# Mutating a nanobody against 7,8-dihydroneopterin aldolase

The target is 7,8-dihydroneopterin aldolase from Bacillaceae, an enzyme of folate biosynthesis.

Target sequence: MDKIHVKGMKFYGYHGLYPEENKLGQRYIVHLTIETDLSKAGKTDHMDNSIDYGRIYEVTKEIVEGRARKLVEALAEDIASQLFHAFPTINGINVEIEKPEAPIPGQFDAVGVEIYRENPL

Starting nanobody (VHH): QVQLVETGGGLVQPGGSLKLSCAASGSNIRFYFMGWYRQAPGKQRELVATMNNIGGTYSEDSVKGRFTISRDNAKNTVYLQMNSLKPEDTAVYYCNAFPGAFGEERYWGQGTQVTVSS

Predicted structure:
């Protein structure tokens, strides 16, 4: 399956279970791999047959910087769901969300989640 | 295993200033959201100010503009600069490090008394 990559989208959000997270916020990094057929866009050289990276970014930004979710899993689900709604031709979406400044004692680059969802229709 | 020791409390007149310090040991504060809570007699402990590990801060409305939280990671120390103090600021001030361990929400210091009185 052909893929569109939108990697390293950086946002500031207030998601979490704890007051410190909801009041202080933190950075979120989102990586998307979108499975869709790119052959028609490639053969016709016409944007109407592809998906605009800028629109993918805007949909993702609206969710991550919108209402706070308690769990990053719910955030990832909402991103996938809204992208399927906005772009019905997407076959599958991989969503990875990183929290590089999560307050966890230890030495690591980030913690986070990664989910894969197929278009429900 | 974070241990927190507050200093700098005392008696001060209304309108005065104090600077509280919270020295941490057992771990580096760069891993934590650091904060100050206070507890007046007969009241529940309440959040005063908190700071994430990249310099973002939050202060409750009752102290906004008067109190400033800061940290010095090299000294492993968190501060609370308190200006324009009022009698209603009288409380025991507790430093904390978020998150805690083993079901504890936070690590707590023992507290330092601040009394604002004529």
């Amino acid at each position: 399956m052909d893929k569109i990559h939108v990697k390293g989208m950086k946002f500031y959000g207030y998601h979490g279970l704890y007051p410190e997270e909801n009041k202080l916020g933190q950075r979120y990094i989102v990586h998307l791999t979108i499975e869709t057929d790119l052959s028609k866009a490639g053969k016709t050289d016409h944007m109407d047959n592809s998906i605009d990276y800028g629109r993918i970014y805007e949909v993702t930004k609206e969710i991550v910087e919108g209402r706070a979710r308690k769990l990053v899993e719910a955030l990832a689900e909402d991103i996938a769901s809204q992208l399927f709604h906005a772009f019905p031709t997407i076959n599958g979406i991989n969503v990875e969300i990183e929290k590089p400044e999560a307050p966890i004692p230890g030495q690591f680059d980030a913690v986070g989640v990664e989910i894969y969802r197929e278009n429900p229709l | 295993q974070v241990q927190l020791v507050e200093t700098g409390g005392g008696l001060v007149q209304p309108g005065g200033s104090l600077k509280l310090s919270c020295a941490a040991s057992g771990s580096n504060i760069r891993f934590y959201f650091m904060g100050w809570y206070r507890q007046a007699p007969g009241k529940q402990r309440e959040l005063v100010a908190t700071m994430n590990n990249i310099g973002g801060t939050y202060s409750e409305d009752s102290v906004k503009g008067r109190f400033t939280i800061s940290r010095d990671n090299a000294k492993n120390t968190v501060y609370l600069q308190m200006n324009s103090l009022k009698p209603e600021d009288t409380a025991v001030y507790y430093c904390n490090a978020f998150p805690g361990a083993f079901g504890e929400e936070r690590y707590w210091g023992q507290g330092t008394q601040v009394t604002v009185s004529s």

Numbering is sequential along each chain and follows no antibody scheme. The site joins the target's partly helical Y18 to G25 stretch, its proline-rich loop from E101 to P105, and Y12 on a neighbouring strand. All structures and outcomes here are computed, and none is measured experimentally.

Each round mutates the incumbent, the best design so far. Residues belong to the binder unless marked as the target's.

## Round 1: F33P/N52F

F33 in CDR1 rests against target E20, E21, L24 and P103, while N52 in CDR2 hydrogen-bonds to target Y12 and touches target L24. The pair is predicted to impair binding and is dropped. No reliable pose emerges. Proline may remove a central aromatic surface and phenylalanine cannot keep the hydrogen bond, but their effects are not separated.

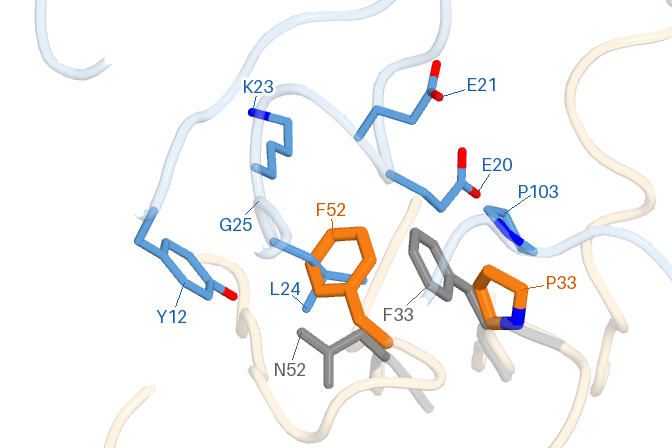
F33P/N52F is overlaid on the earlier pose near target Y12, E20, L24 and P103, with old side chains gray, new ones orange and target residues blue. These views use one predicted model apiece and draw its polar contacts as dashes; some don't hold up in repeat predictions, and the text doesn't count them.

## Round 2: N53F

N53 in CDR2 hydrogen-bonds to the backbone of target E101. The mutant is less likely to bind, by the model, so the starting design stays. It cannot be placed with confidence. In this background, the ring perhaps gains too little to replace the polar contact.

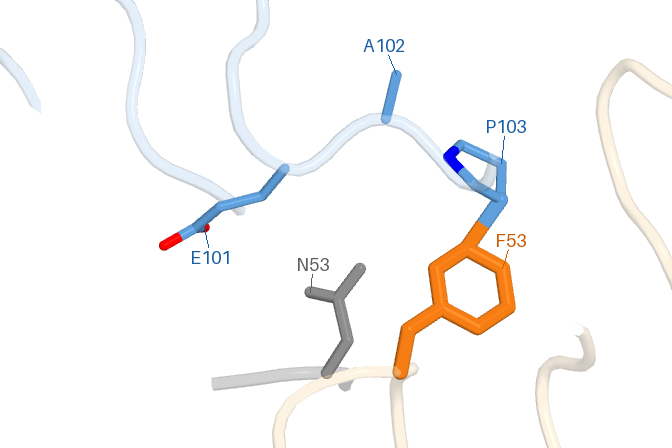
N53F is shown beside target E101, A102 and P103.

## Round 3: N52K/Y58W

N52 contacts target Y12 and L24, and Y58, also in CDR2, lies against target K23. Predicted affinity increases, and this design becomes the incumbent. K52 keeps the old contacts and adds a salt bridge to target E101, while W58 stays on target K23. Binder A101 reaches target I104, and binder I54 leaves target E101. Lysine's reach and charge plausibly help, though neither mutation is isolated.

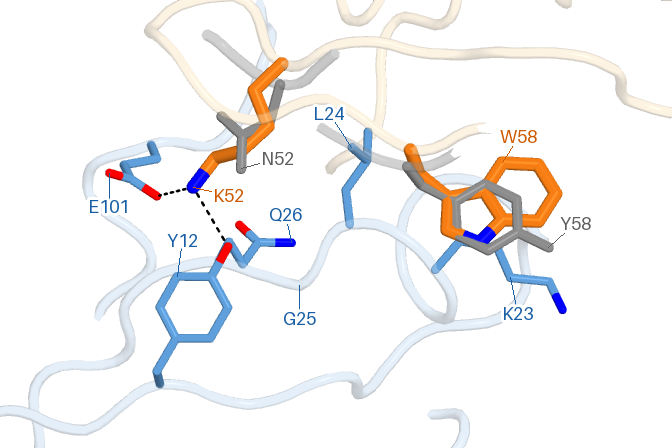
N52K/Y58W appears with target Y12, K23, L24 and E101.

## Round 4: P99N

P99 in CDR3 only grazes target P103. The mutation is predicted to be advantageous and is carried forward. N99 sits against target P103 and hydrogen-bonds to its backbone. K52 gains a bond to the backbone of target G25, and binder E104 engages target Y18. Asparagine offers hydrogen-bond donors that proline lacks and may let the loop settle closer.

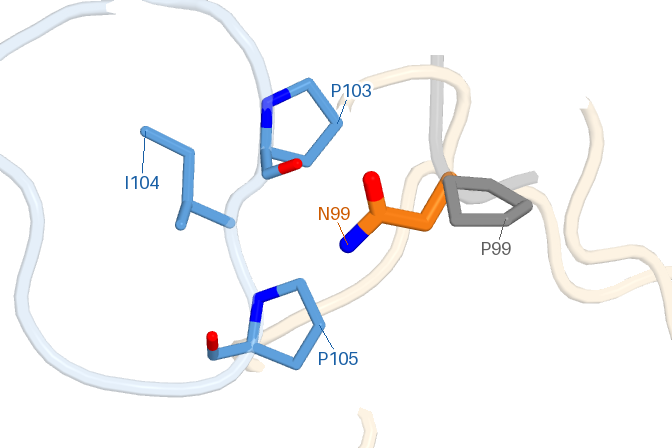
P99N is drawn with target P103, I104 and P105.

## Round 5: R106V

R106 in CDR3 forms a salt bridge with target E20. Predicted affinity decreases sharply, and arginine stays. The model finds no dependable pose. A short, neutral valine cannot pair with the carboxylate, and its branching may also disturb the loop.

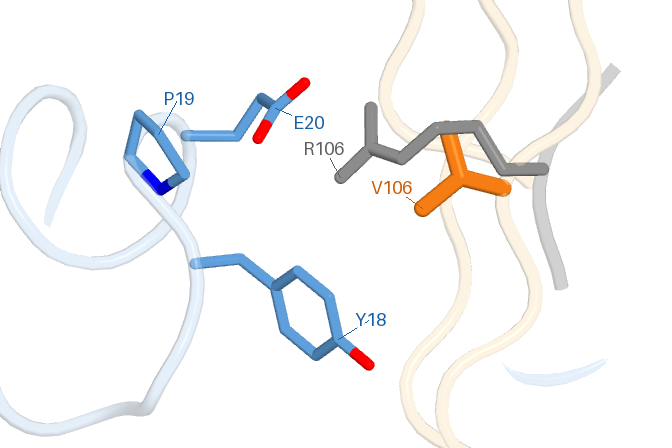
R106V is shown near target Y18, P19 and E20.

## Round 6: W58Q

W58 covers target K23 and L24. The mutant is a far poorer predicted binder and is discarded. Q58 touches target L24 and hydrogen-bonds to its backbone and to target Y12. Other contacts appear too, but K52 loses target Y12 and L24, and F33 loses target L24. The new polar bonds apparently cannot replace the broad ring and the packing around it.

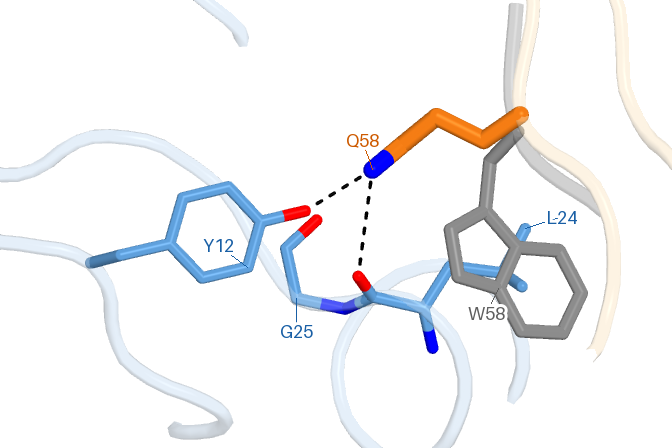
W58Q appears with target Y12, L24 and G25, the old binder overlaid on the new pose.

## Round 7: A101P

Binder A101 in CDR3 touches target I104. Proline here is predicted to be damaging, leaving the incumbent unchanged. P101 contacts target Y18 instead, while binder E104 loses its hold on that tyrosine. Proline's restricted backbone may redirect the loop.

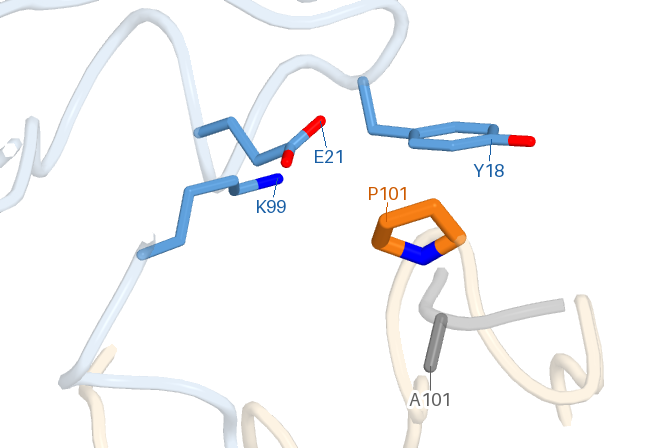
A101P is drawn with target Y18, E21 and K99, the old binder overlaid on the new pose.

## Round 8: E104R

Binder E104 in CDR3 leans on target Y18 and forms a backbone hydrogen bond with it. Predicted affinity decreases, so glutamate remains. R104 keeps the packing without the hydrogen bond, and F31 gains target P105. The lost bond or the reversed charge could be responsible.

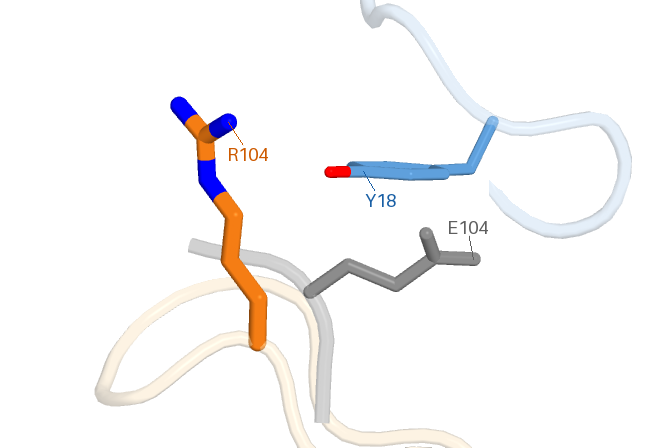
E104R is shown beside target Y18.

## Round 9: R106K

Lysine replaces the arginine paired with target E20. The change is predicted to impair binding and is not kept. K106 makes no stable target contact. Although F31, Y32 and F98 gain contacts, T50, K52 and W58 lose target E20, G25 and L24, respectively. Arginine's longer reach and forked head seem to matter beyond its charge.

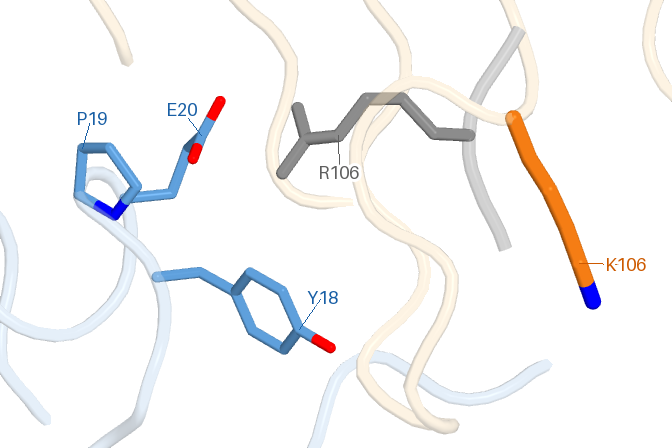
R106K appears with target Y18, P19 and E20.

## Round 10: F31Y/R106K

F31 in CDR1 brushes target P103 and I104, and R106 pairs with target E20. This variant is a poorer predicted binder than the incumbent, which stays. Y31 meets target P105, and K106 does form the salt bridge this time. The CDR2 losses of round 9 recur, however, suggesting that a lysine bridge holds the interface differently.

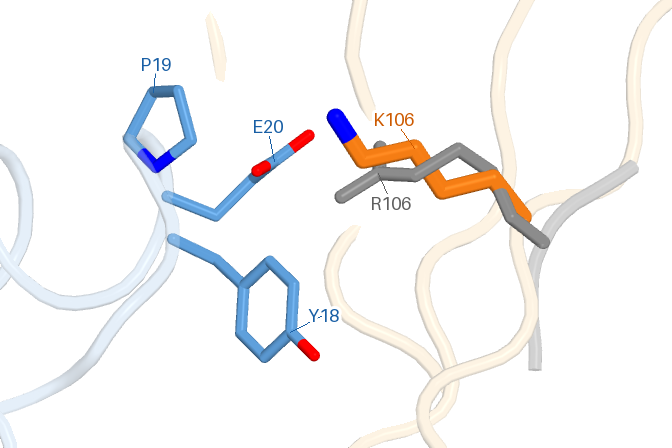
The pair's R106K mutation is drawn near target Y18, P19 and E20.

## Round 11: K52S/A101G

K52 engages target Y12, L24, G25 and E101, while binder A101 touches target I104. By the model, the double mutant is less likely to bind, and it is set aside. S52 merely skims target L24, and G101 has only faint contact with target P103 to P105. Losing lysine's polar network is a likely cost, though glycine may contribute.

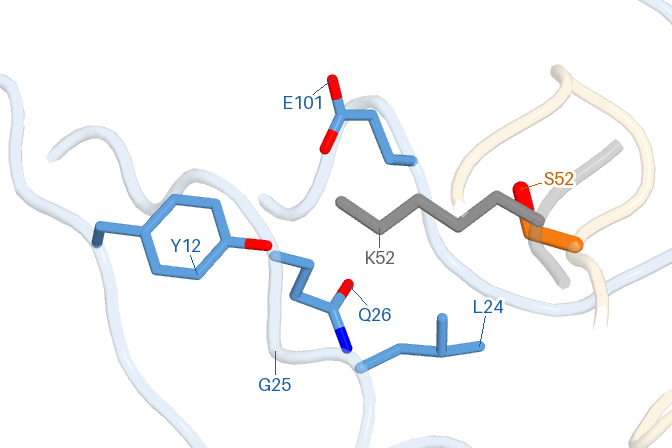
K52S is shown among target Y12, L24, G25 and E101.

## Round 12: F31M

F31 makes only glancing contact with target P103 and I104. Methionine is predicted to be tolerated, with essentially no change, and the incumbent stands. M31 reaches target P105 and CDR3 gains contacts on the same loop, while hydrogen bonds to target Y12 and Y18 disappear. These shifts may cancel out.

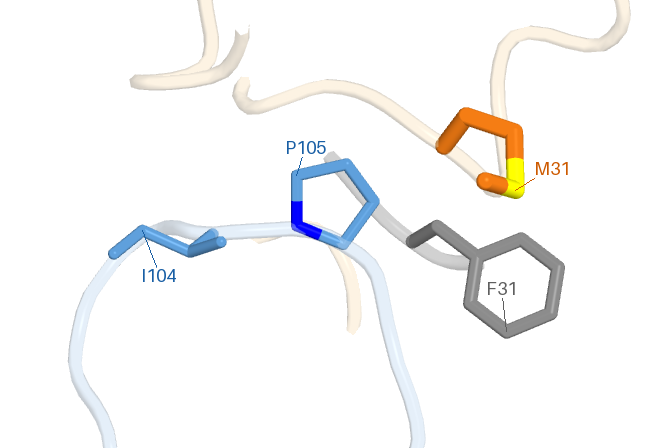
F31M appears beside target I104 and P105.

## Round 13: R106D

This mutation reverses the charge of the residue bridging to target E20. Predicted affinity decreases, and R106 is retained. D106 sits close to target E20, probably repelling it, and the CDR2 losses seen with lysine return. The contacts do not explain why valine fares worse still.

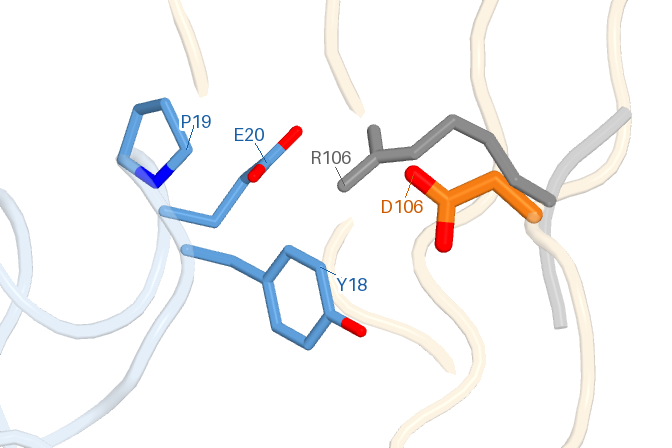
R106D is drawn with target Y18, P19 and E20.

## Round 14: W58D/F98W

W58 lies over target K23 and L24, and F98 in CDR3 against target Y18 and E20. The combination is predicted to be severely damaging and is dropped. No trustworthy pose results. Aspartate removes a broad nonpolar face, while tryptophan may crowd position 98, and either could be the cause.

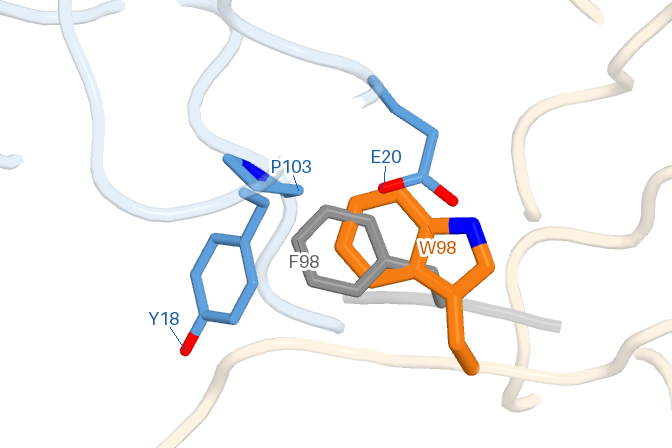
F98W is shown near target Y18, E20 and P103.

## Round 15: N96R

N96 in CDR3 has marginal contact with target E20. The mutant is a poorer predicted binder, so asparagine stays. R96 forms a salt bridge with target E20, but K52 loses target G25, W58 loses target L24, and binder E104 loses its bond to target Y18. Fitting another arginine here may unsettle the existing interface.

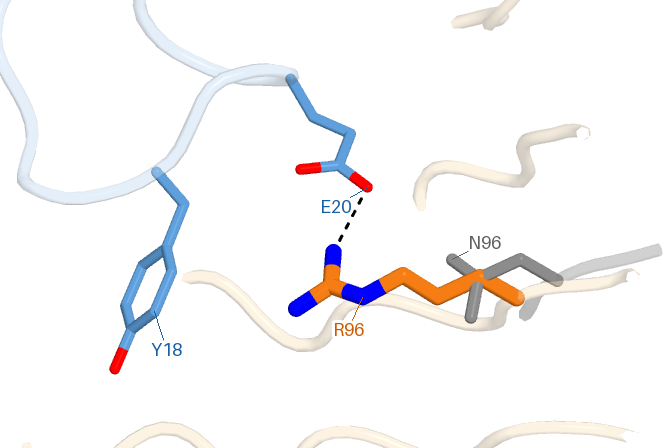
N96R appears with target Y18 and E20.

## Round 16: W58Y/N99L

W58 contacts target K23 and L24, and N99 bonds to the backbone of target P103. Together the mutations are predicted to impair binding, and neither is kept. Y58 retains tryptophan's partners, but framework L47 leaves target P19. L99 touches target P103 and P105 without the hydrogen bond. The smaller ring or the missing bond may account for the decline.

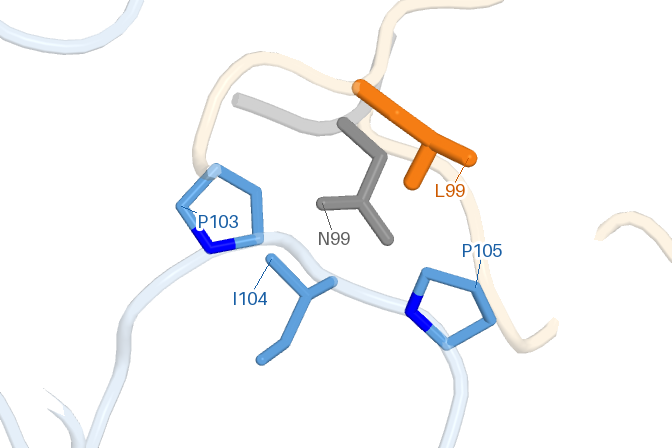
N99L is drawn beside target P103, I104 and P105.

## Round 17: M51I/W58Y

M51 in CDR2 scarcely reaches target L24, while W58 rests on target K23 and L24. Predicted affinity decreases, and the incumbent holds. Both positions keep their partners, F31 gains target P105, and L47 again loses target P19. The repeated pattern hints that tryptophan suits position 58 better, although W58Y is never tested alone.

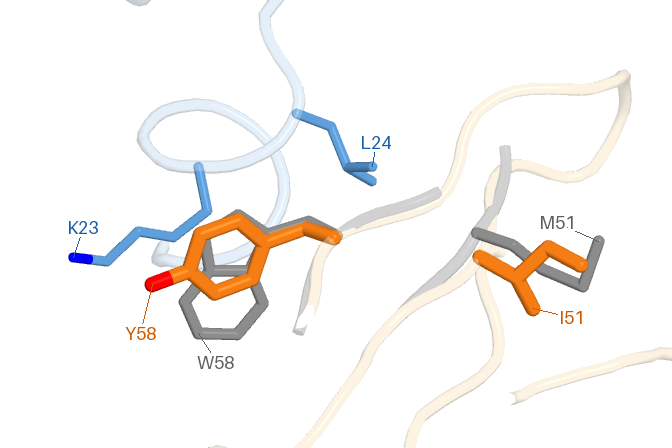
M51I/W58Y is shown with target K23 and L24.

## Round 18: N53F/G100L

N53 now only brushes target P103, and G100 in CDR3 grazes target Y18 and P103. The pair is predicted to improve binding greatly and gives the new incumbent. F53 spreads across target P103, I104 and P105. L100 nestles against target Y18 and P103, with a backbone-to-backbone hydrogen bond to the latter. F31, F98 and A101 also gain contacts on this target loop, while binder E104 loses its bond to target Y18.

Burying the loop's nonpolar surface is the likely benefit. Since N53F alone is unfavorable in the starting design, the gain may come from L100, from cooperation between the two, or from the changed background.

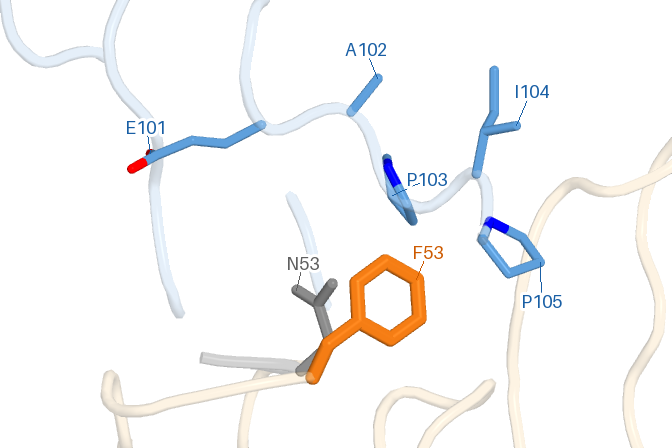
N53F appears along the target loop from E101 to P105.

## Round 19: F98S

F98 sits among target Y18, E20 and P103. The serine mutant is much less likely to bind, by the model, and is discarded. S98 retains only target Y18, and F53 loses target P103, I104 and P105, despite some gains elsewhere. The ring at position 98 appears to link both halves of the site and support the surrounding packing.

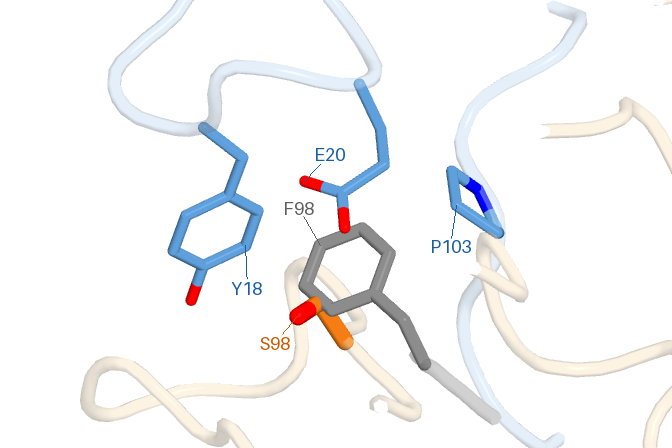
F98S is drawn with target Y18, E20 and P103.

## The resulting design

The best design comes from round 18 and carries N52K/N53F/Y58W/P99N/G100L. It is a far better predicted binder than the start, with a confidently modelled interface.

Final sequence: QVQLVETGGGLVQPGGSLKLSCAASGSNIRFYFMGWYRQAPGKQRELVATMKFIGGTWSEDSVKGRFTISRDNAKNTVYLQMNSLKPEDTAVYYCNAFNLAFGEERYWGQGTQVTVSS

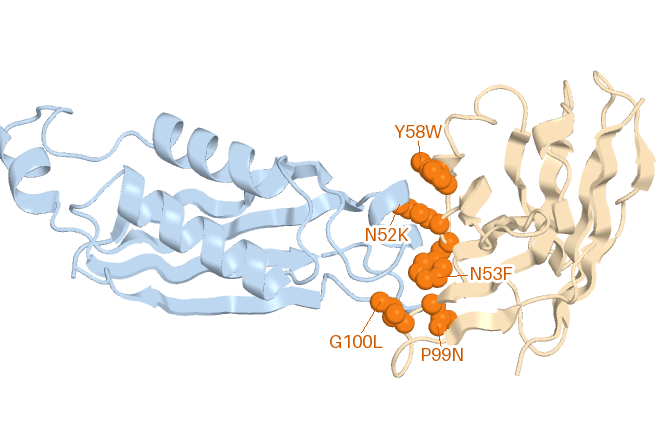
The whole complex shows the target in pale blue and the binder in pale orange, with side chains that differ from the start as orange spheres.

## What this target wants from a binder

The predictions favor nonpolar cover over target Y18, L24 and P103 to P105. Aromatic F33 and F98 span the two halves of the site, W58 covers target K23 and L24, and F53 and L100, introduced together, enclose the proline-rich loop. Asparagine is preferred to proline at position 99, although in the final model it touches target P105 and L100 makes the backbone bond to target P103. Position 31 accepts phenylalanine or methionine.

Long, positive side chains are favored opposite the target's acids: arginine at 106 for target E20, and lysine at 52 for target E101, with hydrogen bonds to target Y12 and G25.

The predictions argue against replacing R106, even with lysine, against smaller polar residues at 58 or 98, and against proline at binder position 101 or arginine at 96 or 104. An added hydrogen bond or salt bridge can still lower predicted affinity when established contacts give way.